Designing a minibinder against a thioredoxin family protein from Bacteroidota

Target sequence: MNWNTYISLFEDIIAKKNTATPYDNENFVNYVSLNLTRQNRWFKRGVILDELKEEIEKISEPQEWILISEPWCGDAAHSTPFIYMASQLNDKIDFRVNLRDGNDSLIDQYLTNGTSKSIPILVVRDKDGNDLFVWGPRPKKAQTLLLQHKEDETKSNEDKKIEFQAWYNKNKGVDLQMELLEKLRSLR

Starting binder: NNVDIIEKLIKKFEKKADSERELARRTIKAAKKRGIDRGFTKEVILDFLADVSEDEDIEPDDIFR

Computed backbone of the complex, before any changes:
């Protein structure tokens, strides 16, 4: 689906116009609402790094950027705005969202560690539909923090969630953008 | 929705609270009375404060302890 259709899905869930599973569960609706607010904050305040902008502007052949995600995904709320803003810097890039749990899901082709349907996943393809690279589900430092929390029995789940969110708020999409820059540079 | 409820509470207590810690405490207490999860309320508060404090890092322990 295109970006406008994806945002309409958020709005329909929040307005209770879409109550299909899992959005018959108020907890999922709450996180869709929070994630829309998070995304809008990054569209307002997020900064695309000059080096990433320069690298994207060099793209001379069509690319398809496919984000495998869901509106309820917290990691995606912090990554999607930067990926979308980056994709809009060059008219050669076509951006779309693929729902992980949708009928046409690509997630089974992009399993994390060969086993997990982790999201978000960015698949970047050339004009012929060949994979150029895959990114996700998290920046390396966010993944390190998640693993540290998994092993930490001294913190509550609530404290772990708040600490993880604070990490994204401080990082401001920088690590994601540096990792995308590395991926794009490796193609040249 | 619960994000809107919490944000209205934050704006209400922003005028009364002498600190971000007091703002958070009042907001959590009021949201709990409305049946809203404490963890979710903390997430909304943290995001709100991060938005208004663009030049400074917000540490959870400075707000919620």
């Amino acid at each position: 689906m295109n970006w406008n259709t994806y945002i309409s899905l958020f709005e329909d869930i929040i307005a209770k116009k879409n109550t299909a599973t899992p959005y018959d569960n108020e907890n999922f609706v709450n996180y869709v609402s929070l994630n829309l607010t998070r995304q809008n904050r990054w569209f307002k305040r997020g900064v695309i790094l000059d080096e990433l902008k320069e690298e994207i502007e060099k793209i001379s052949e069509p690319q398809e950027w496919i984000l495998i995600s869901e509106p309820w995904c917290g990691d995606a709320a912090h990554s999607t705005p930067f990926i979308y803003m980056a994709s809009q810097l060059n008219d050669k890039i076509d951006f779309r969202v693929n729902l992980r749990d949708g009928n046409d899901s690509l997630i089974d082709q992009y399993l994390t560690n060969g086993t997990s349907k982790s999201i978000p996943i960015l698949v970047v393809r050339d004009k012929d539909g060949n994979d150029l690279f895959v990114w996700g589900p998290r920046p390396k430092k966010a993944q390190t923090l998640l693993l540290q929390h998994k092993e930490d029995e001294t913190k509550s789940n609530e404290d772990k969630k708040i600490e993880f969110q604070a990490w994204y708020n401080k990082n401001k999409g920088v690590d994601l953008q540096m990792e995308l820059l590395e991926k794009l540079r490796s193609l040249r | 929705n619960n994000v809107d409820i919490i944000e209205k509470l934050i704006k209400k207590f922003e005028k009364k609270a002498d600190s971000e810690r007091e703002l958070a405490r009042r907001t959590i207490k009021a949201a709990k009375k409305r049946g809203i999860d404490r963890g979710f309320t903390k997430e909304v508060i943290l995001d709100f404060l991060a938005d208004v404090s663009e030049d400074e890092d917000i540490e959870p322990d400075d707000i919620f302890r």

All structures and binding changes described here were predicted by computer, and none was measured in the lab.

We begin with a candidate carrying alanine in place of the binder's Asn2 and glutamate in place of Asp51, which was predicted neither to help nor to hurt binding. Ala2 gave up a hydrogen bond to the target's Asn30, and Glu51 lost the salt bridge to its Arg45, so those contacts seemed dispensable. The starting design remained the parent.

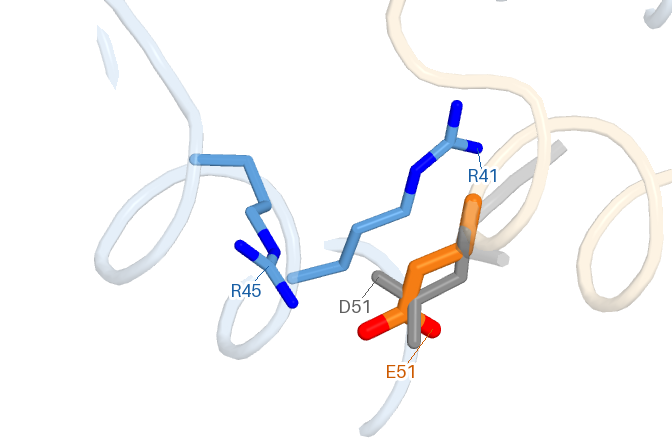
Glutamate in place of Asp51 near the target's Arg41 and Arg45, with the old side chain gray, the new orange and target residues blue. These views use one predicted model apiece and draw its polar contacts as dashes; the text goes by what most predictions agree on, which may be fewer bonds.

Next came asparagine in place of Asp47 and aspartate in place of Glu56, and predicted binding improved. Asn47 traded salt bridges with the target's Arg38 and Arg41 for packing against Leu34 and Arg38 and a hydrogen bond to Arg41. Glu56 had made no lasting contact, whereas the shorter Asp56 paired with the target's Arg45 and lay against Lys172. Either mutation could have been responsible, and both entered the new parent.

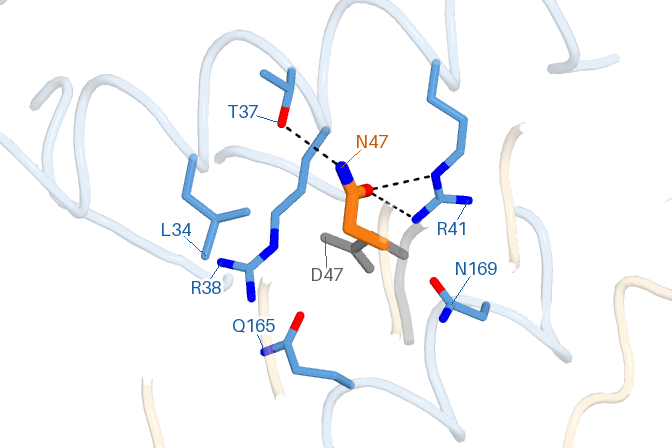
Asparagine in place of Asp47, with the target's Leu34, Arg38 and Arg41.

With serine in place of Ala24 and glutamate in place of Asp51, modeling suggested a large loss of affinity. No reliable bound arrangement emerged. Asp51 had been paired with the target's Lys44, but Glu51 had been tolerated earlier and Ala24 lay outside the interface, so the cause was unclear.

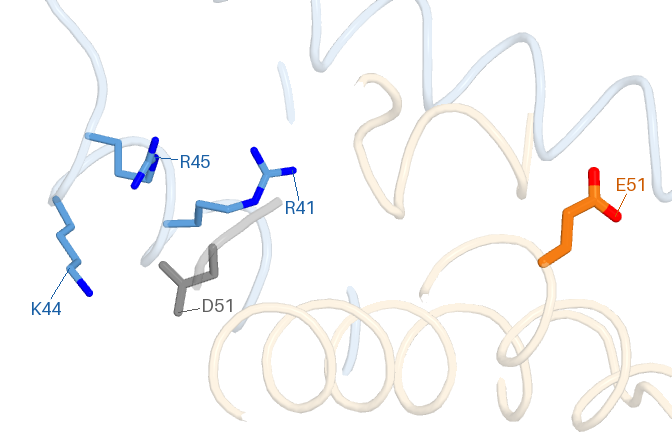
Glutamate in place of Asp51, laid onto the parent's pose beside the target's Arg41, Lys44 and Arg45.

Phenylalanine in place of both Asn1 and Pro60 was computed to hurt binding badly. Phe1 exchanged a hydrogen bond to the target's Ser33 for contact with Ile14 and Lys16. Pro60 had nestled against the target's Ile162 and Ala166, but Phe60 only grazed Ala166, suggesting a poor fit for the big ring.

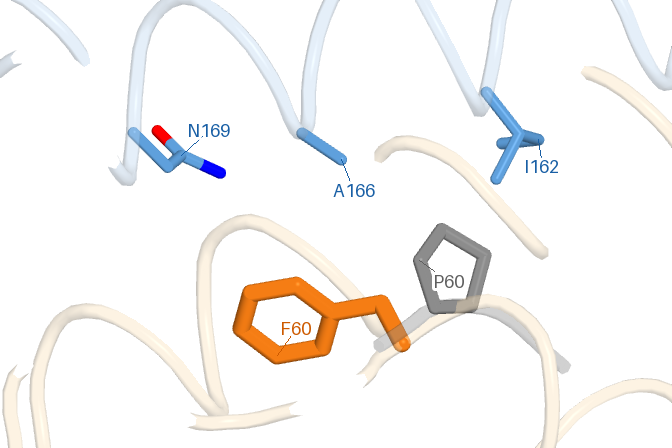
Phenylalanine in place of Pro60, with the target's Ile162, Ala166 and Asn169.

For methionine in place of Phe40, isoleucine in place of Glu43 and phenylalanine in place of Leu46, predicted binding deteriorated sharply. Met40 no longer reached the target's Leu34. Ile43 did, but could not reproduce glutamate's hydrogen bond to the target's Tyr31 or salt bridge to its Arg38. Phe46 kept leucine's contacts, so the other losses offered the likelier explanation.

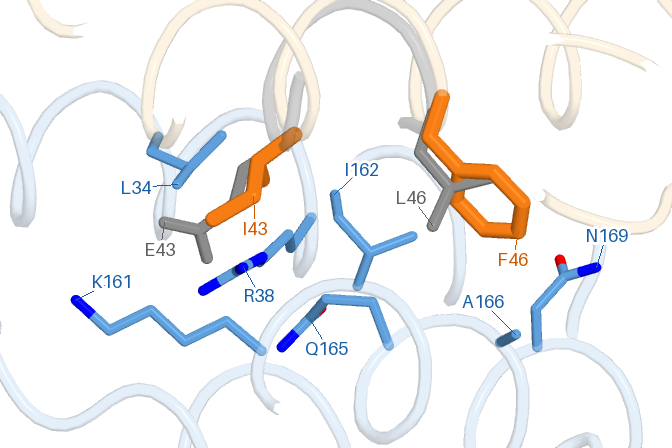
Isoleucine in place of Glu43 and phenylalanine in place of Leu46, near the target's Leu34, Arg38 and Gln165.

Given leucine in place of Phe40 and alanine in place of Leu46, the binder lost much of its modeled affinity and could not be placed with confidence. Phe40 had covered the target's Asn30, Tyr31 and Leu34, and Leu46 its Gln165 and Ala166. Shrinking both probably removed too much hydrophobic surface.

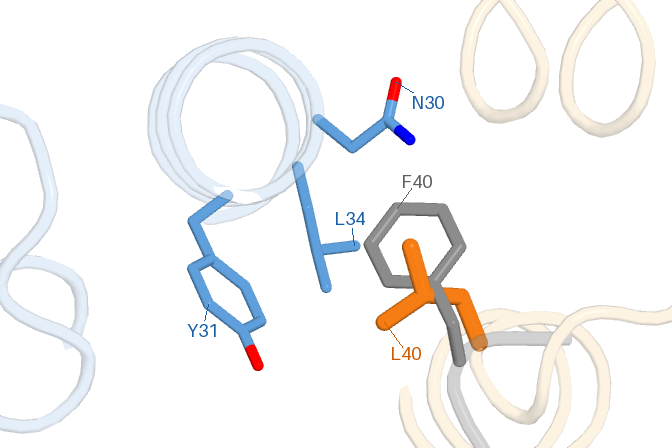
Leucine in place of Phe40, with the target's Asn30, Tyr31 and Leu34.

A candidate with alanine in place of Asn2, histidine in place of Glu20 and threonine in place of Ser53 was predicted to help binding. Ala2 kept a backbone hydrogen bond to the target's Asn30, while His20 and Thr53 made no sustained contact. Elsewhere, the binder's Leu46 reached the target's Ile162, but the contacts did not clearly explain the gain. This candidate became the parent.

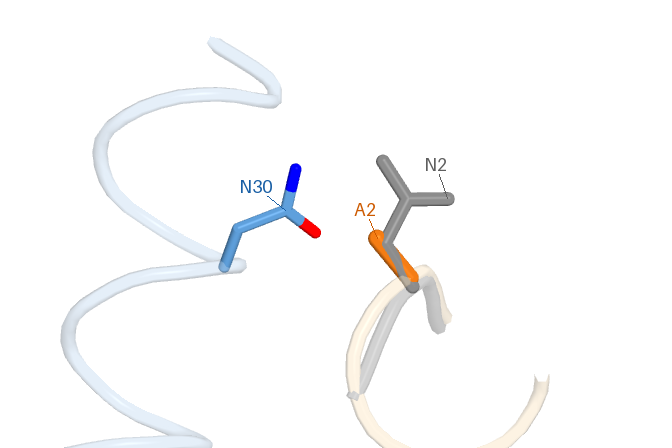
Alanine in place of Asn2, beside the target's Asn30.

With isoleucine in place of Asn47 and glutamine in place of Pro60, computed binding fell steeply. Ile47 still fitted against the target's Leu34 and Arg38, but could not form asparagine's hydrogen bonds to Thr37 and Arg41. Gln60 left the target's Ile162 and Ala166 to bond with Asn169. A polar anchor and a nonpolar contact had disappeared together.

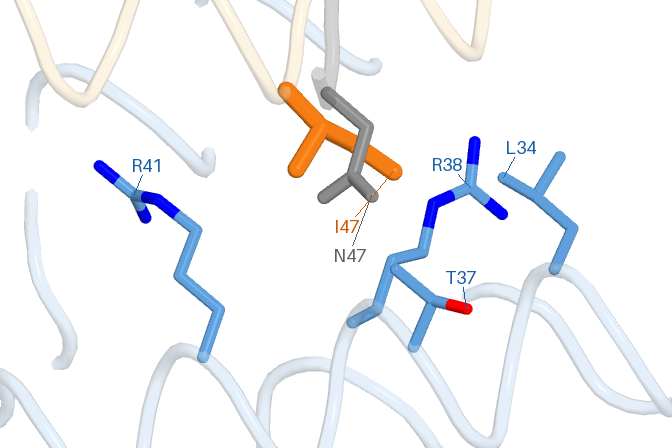
Isoleucine in place of Asn47, with the target's Leu34, Thr37, Arg38 and Arg41.

Modeling suggested that glutamine in place of Glu54, serine in place of Asp55 and histidine in place of Pro60 cost affinity. Ser55 found the target's Asn169, and His60 preserved proline's contacts. However, the binder's Asp56 lost its salt bridge to the target's Arg41. Removing acids from a loop facing basic residues may have weakened the attraction.

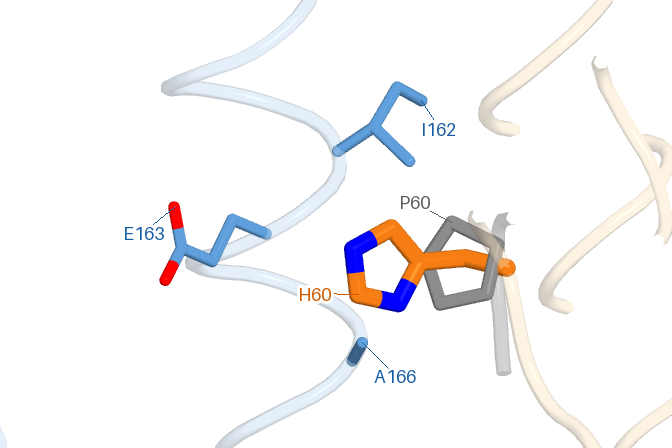
Histidine in place of Pro60, with the target's Ile162, Glu163 and Ala166.

Glutamine in place of Asn1, with isoleucine in place of both Glu43 and Leu46, was predicted to do great harm to binding. Position 1 remained marginal. Ile43 again forfeited the bonds to the target's Tyr31 and Arg38, and Ile46 hardly met the surface around Ile162 and Ala166, perhaps because it branches closer to the backbone than leucine.

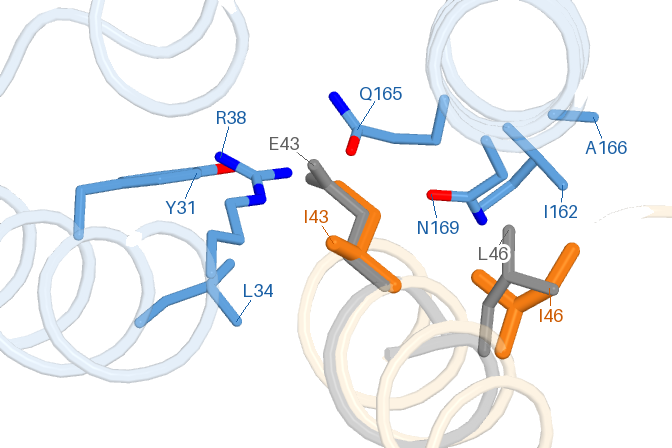
Isoleucine in place of Glu43 and Leu46, near the target's Tyr31, Arg38, Ile162 and Ala166.

For glutamine in place of Glu54, glutamate in place of Asp55 and alanine in place of Glu59, expected binding declined. Gln54 lost a backbone hydrogen bond to the target's Arg45, Glu55 stayed peripheral, and Ala59 gave up the salt bridge to its Lys170. Again, a less acidic loop plausibly suited this surface less well.

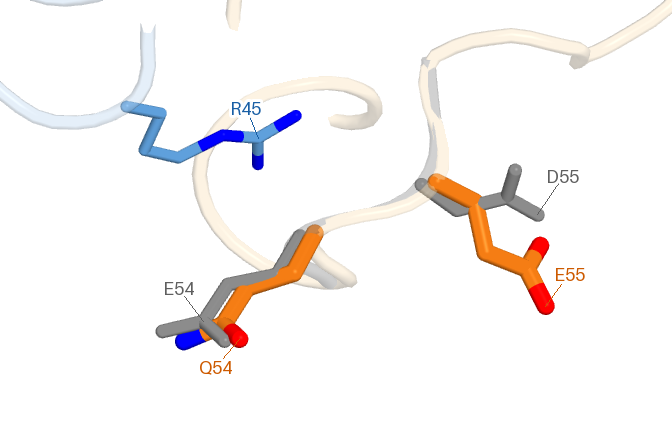
Glutamine in place of Glu54 and glutamate in place of Asp55, near the target's Arg45.

With tyrosine in place of the binder's Arg38, and leucine in place of both Phe40 and Asn47, modeled affinity dropped greatly. Tyr38 could not form arginine's salt bridge to the target's Glu158. Both leucines missed the target's Leu34, and Leu47 lacked the hydrogen bonds to Thr37 and Arg41. Any of these losses could have mattered.

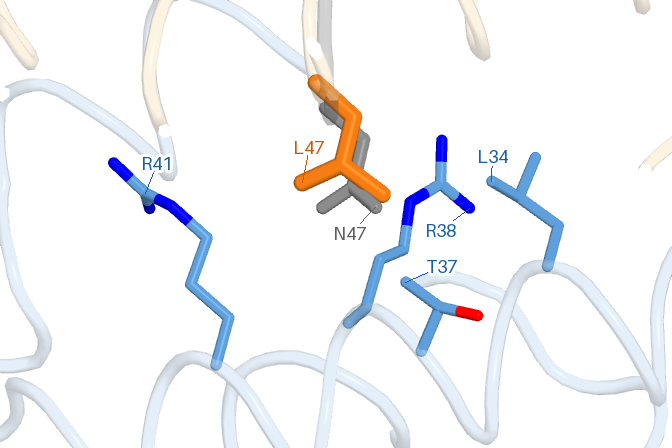
Leucine in place of Asn47, with the target's Leu34, Thr37, Arg38 and Arg41.

Aspartate in place of each of Asn1, Asn47 and Glu59 was computed to hurt binding. Asp1 only brushed the target's Ser33. Asp47 regained the salt bridge to the target's Arg38 but abandoned Leu34, Thr37 and Arg41. Asp59 kept its charge yet lost the target's Lys170, suggesting that reach mattered too.

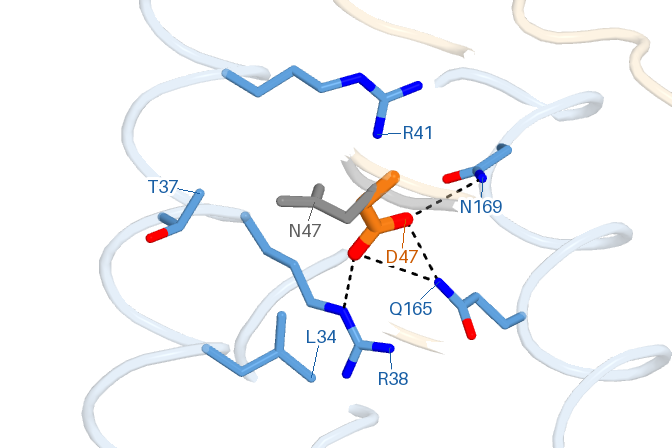
Aspartate in place of Asn47, with the target's Thr37, Arg38, Arg41 and Gln165.

When aspartate stood in place of Asn1, Asn47 and Glu54, predicted binding deteriorated. Asp1 bonded to the target's Ser33, but Asp54 scarcely reached Arg45, and Asp47 again chose Arg38 and Asn169 over Thr37 and Arg41. Extra negative charge alone was apparently no advantage.

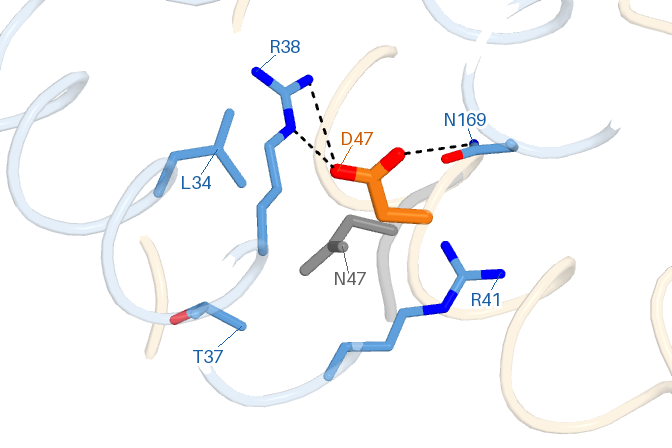
Aspartate in place of Asn47, with the target's Thr37, Arg38, Arg41 and Asn169.

Modeling suggested that, with tyrosine in place of Glu43 and lysine in place of Asp57, the binder lost a great deal of affinity. Tyr43 packed broadly but surrendered the bonds to the target's Tyr31 and Arg38. Lys57 broke the salt bridge to the target's Lys172 and may have been repelled by it.

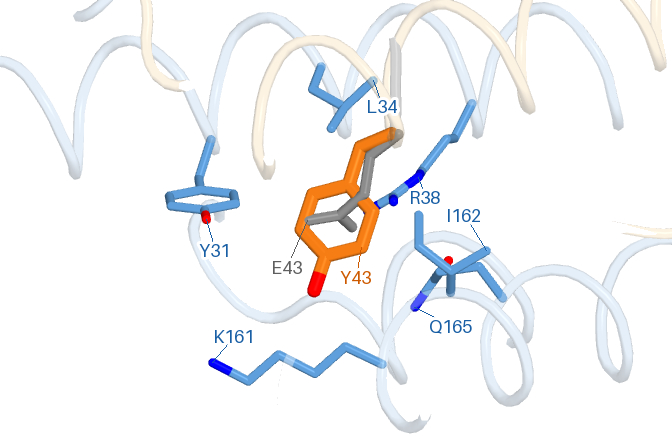
Tyrosine in place of Glu43, with the target's Tyr31, Leu34, Arg38 and Ile162.

Glutamine in place of Glu43, aspartate in place of Glu54 and glutamate in place of Asp56 were together predicted to hurt binding. Gln43 hydrogen-bonded to the target's Tyr31 and Arg38, and Asp54 paired with Arg45. The longer Glu56 lost both Arg45 and a backbone hydrogen bond to the target's Lys170, hinting at a less well seated loop.

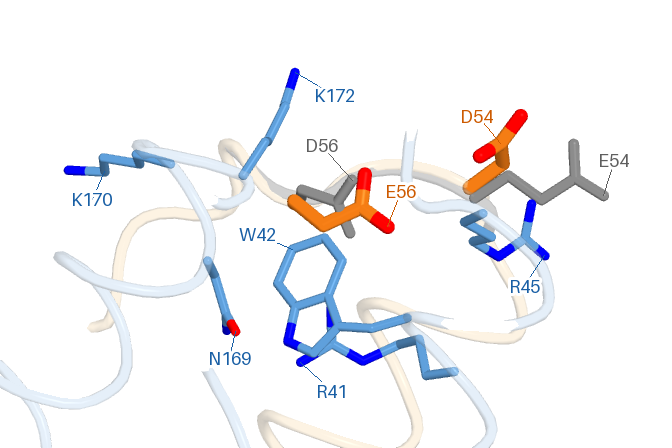
Glutamate in place of Asp56 and aspartate in place of Glu54, near the target's Arg41, Arg45 and Lys170.

For glutamine in place of Ala2 and glycine in place of Glu54, computed binding was essentially unchanged, and the parent stayed. Gln2 bonded to and lay against the target's Asn30, while Gly54 largely let go of Arg45. Unless these effects canceled, neither side chain was critical.

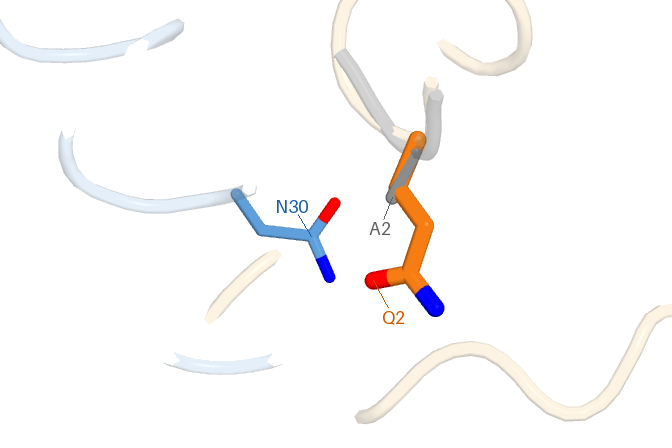
Glutamine in place of Ala2, beside the target's Asn30.

With asparagine in place of Val3, glutamine in place of Glu43 and glutamate in place of Asp56, the binder retained its modeled affinity. Asn3 added hydrogen bonding to the target's Ser33, and Gln43 again held Tyr31 and Arg38. This time Glu56 bridged both Arg41 and Arg45 of the target. The earlier decline may therefore have involved Asp54, or Asn3 may have compensated here. The parent was kept.

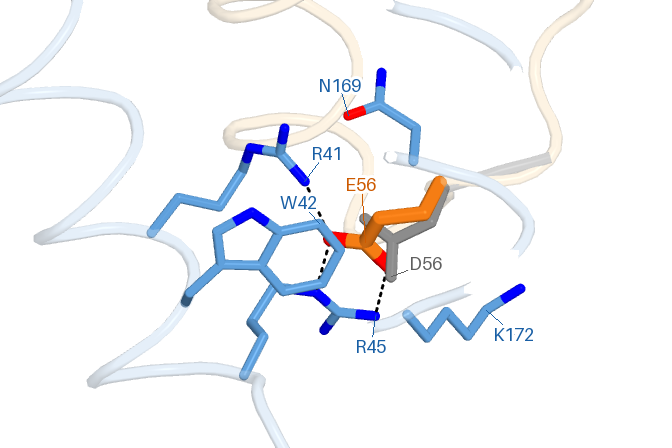
Glutamate in place of Asp56, with the target's Arg41, Trp42, Arg45 and Lys172.

The best design thus carried Ala2, His20, Asn47, Thr53 and Asp56, and was predicted to bind far better than the start, with a confidently modeled interface.

Final binder: NAVDIIEKLIKKFEKKADSHRELARRTIKAAKKRGIDRGFTKEVILNFLADVTEDDDIEPDDIFR

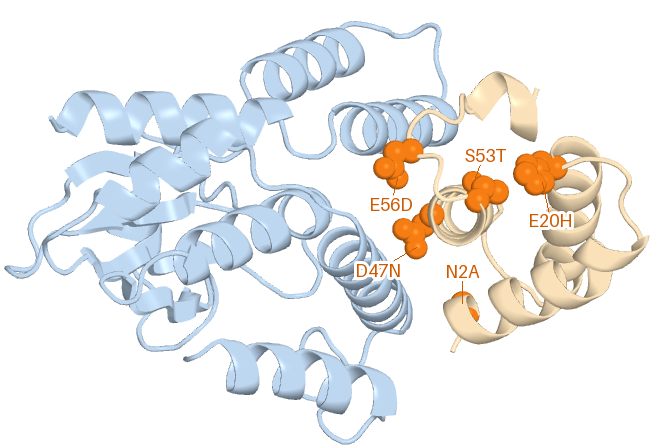
The final complex, with the target pale blue, the binder pale orange and side chains differing from the start as orange spheres.

So what does this target want? Mutations always came in groups, so the lessons are inferences. The predictions favored hydrophobic support from the binder's Phe40 against the target's Tyr31 and Leu34, and from Leu46 and Pro60 against its Ile162 and Ala166. Between those patches they favored polar side chains: glutamate, or possibly glutamine, at binder position 43 for the target's Tyr31 and Arg38, and asparagine at 47 for its Thr37 and Arg41.

Around the edges, the predictions favored matched charges, with the binder's Arg38 and Lys42 facing the target's Glu158, and Asp56, Asp57 and Glu59 facing its Arg41, Arg45, Lys172 and Lys170. Binder position 2 looked permissive. The predictions argued against hydrophobic residues at 43 or 47, a return to aspartate at 47, replacing Phe40, Leu46 or Pro60, and shortening Glu59 or putting positive charge in the acidic loop.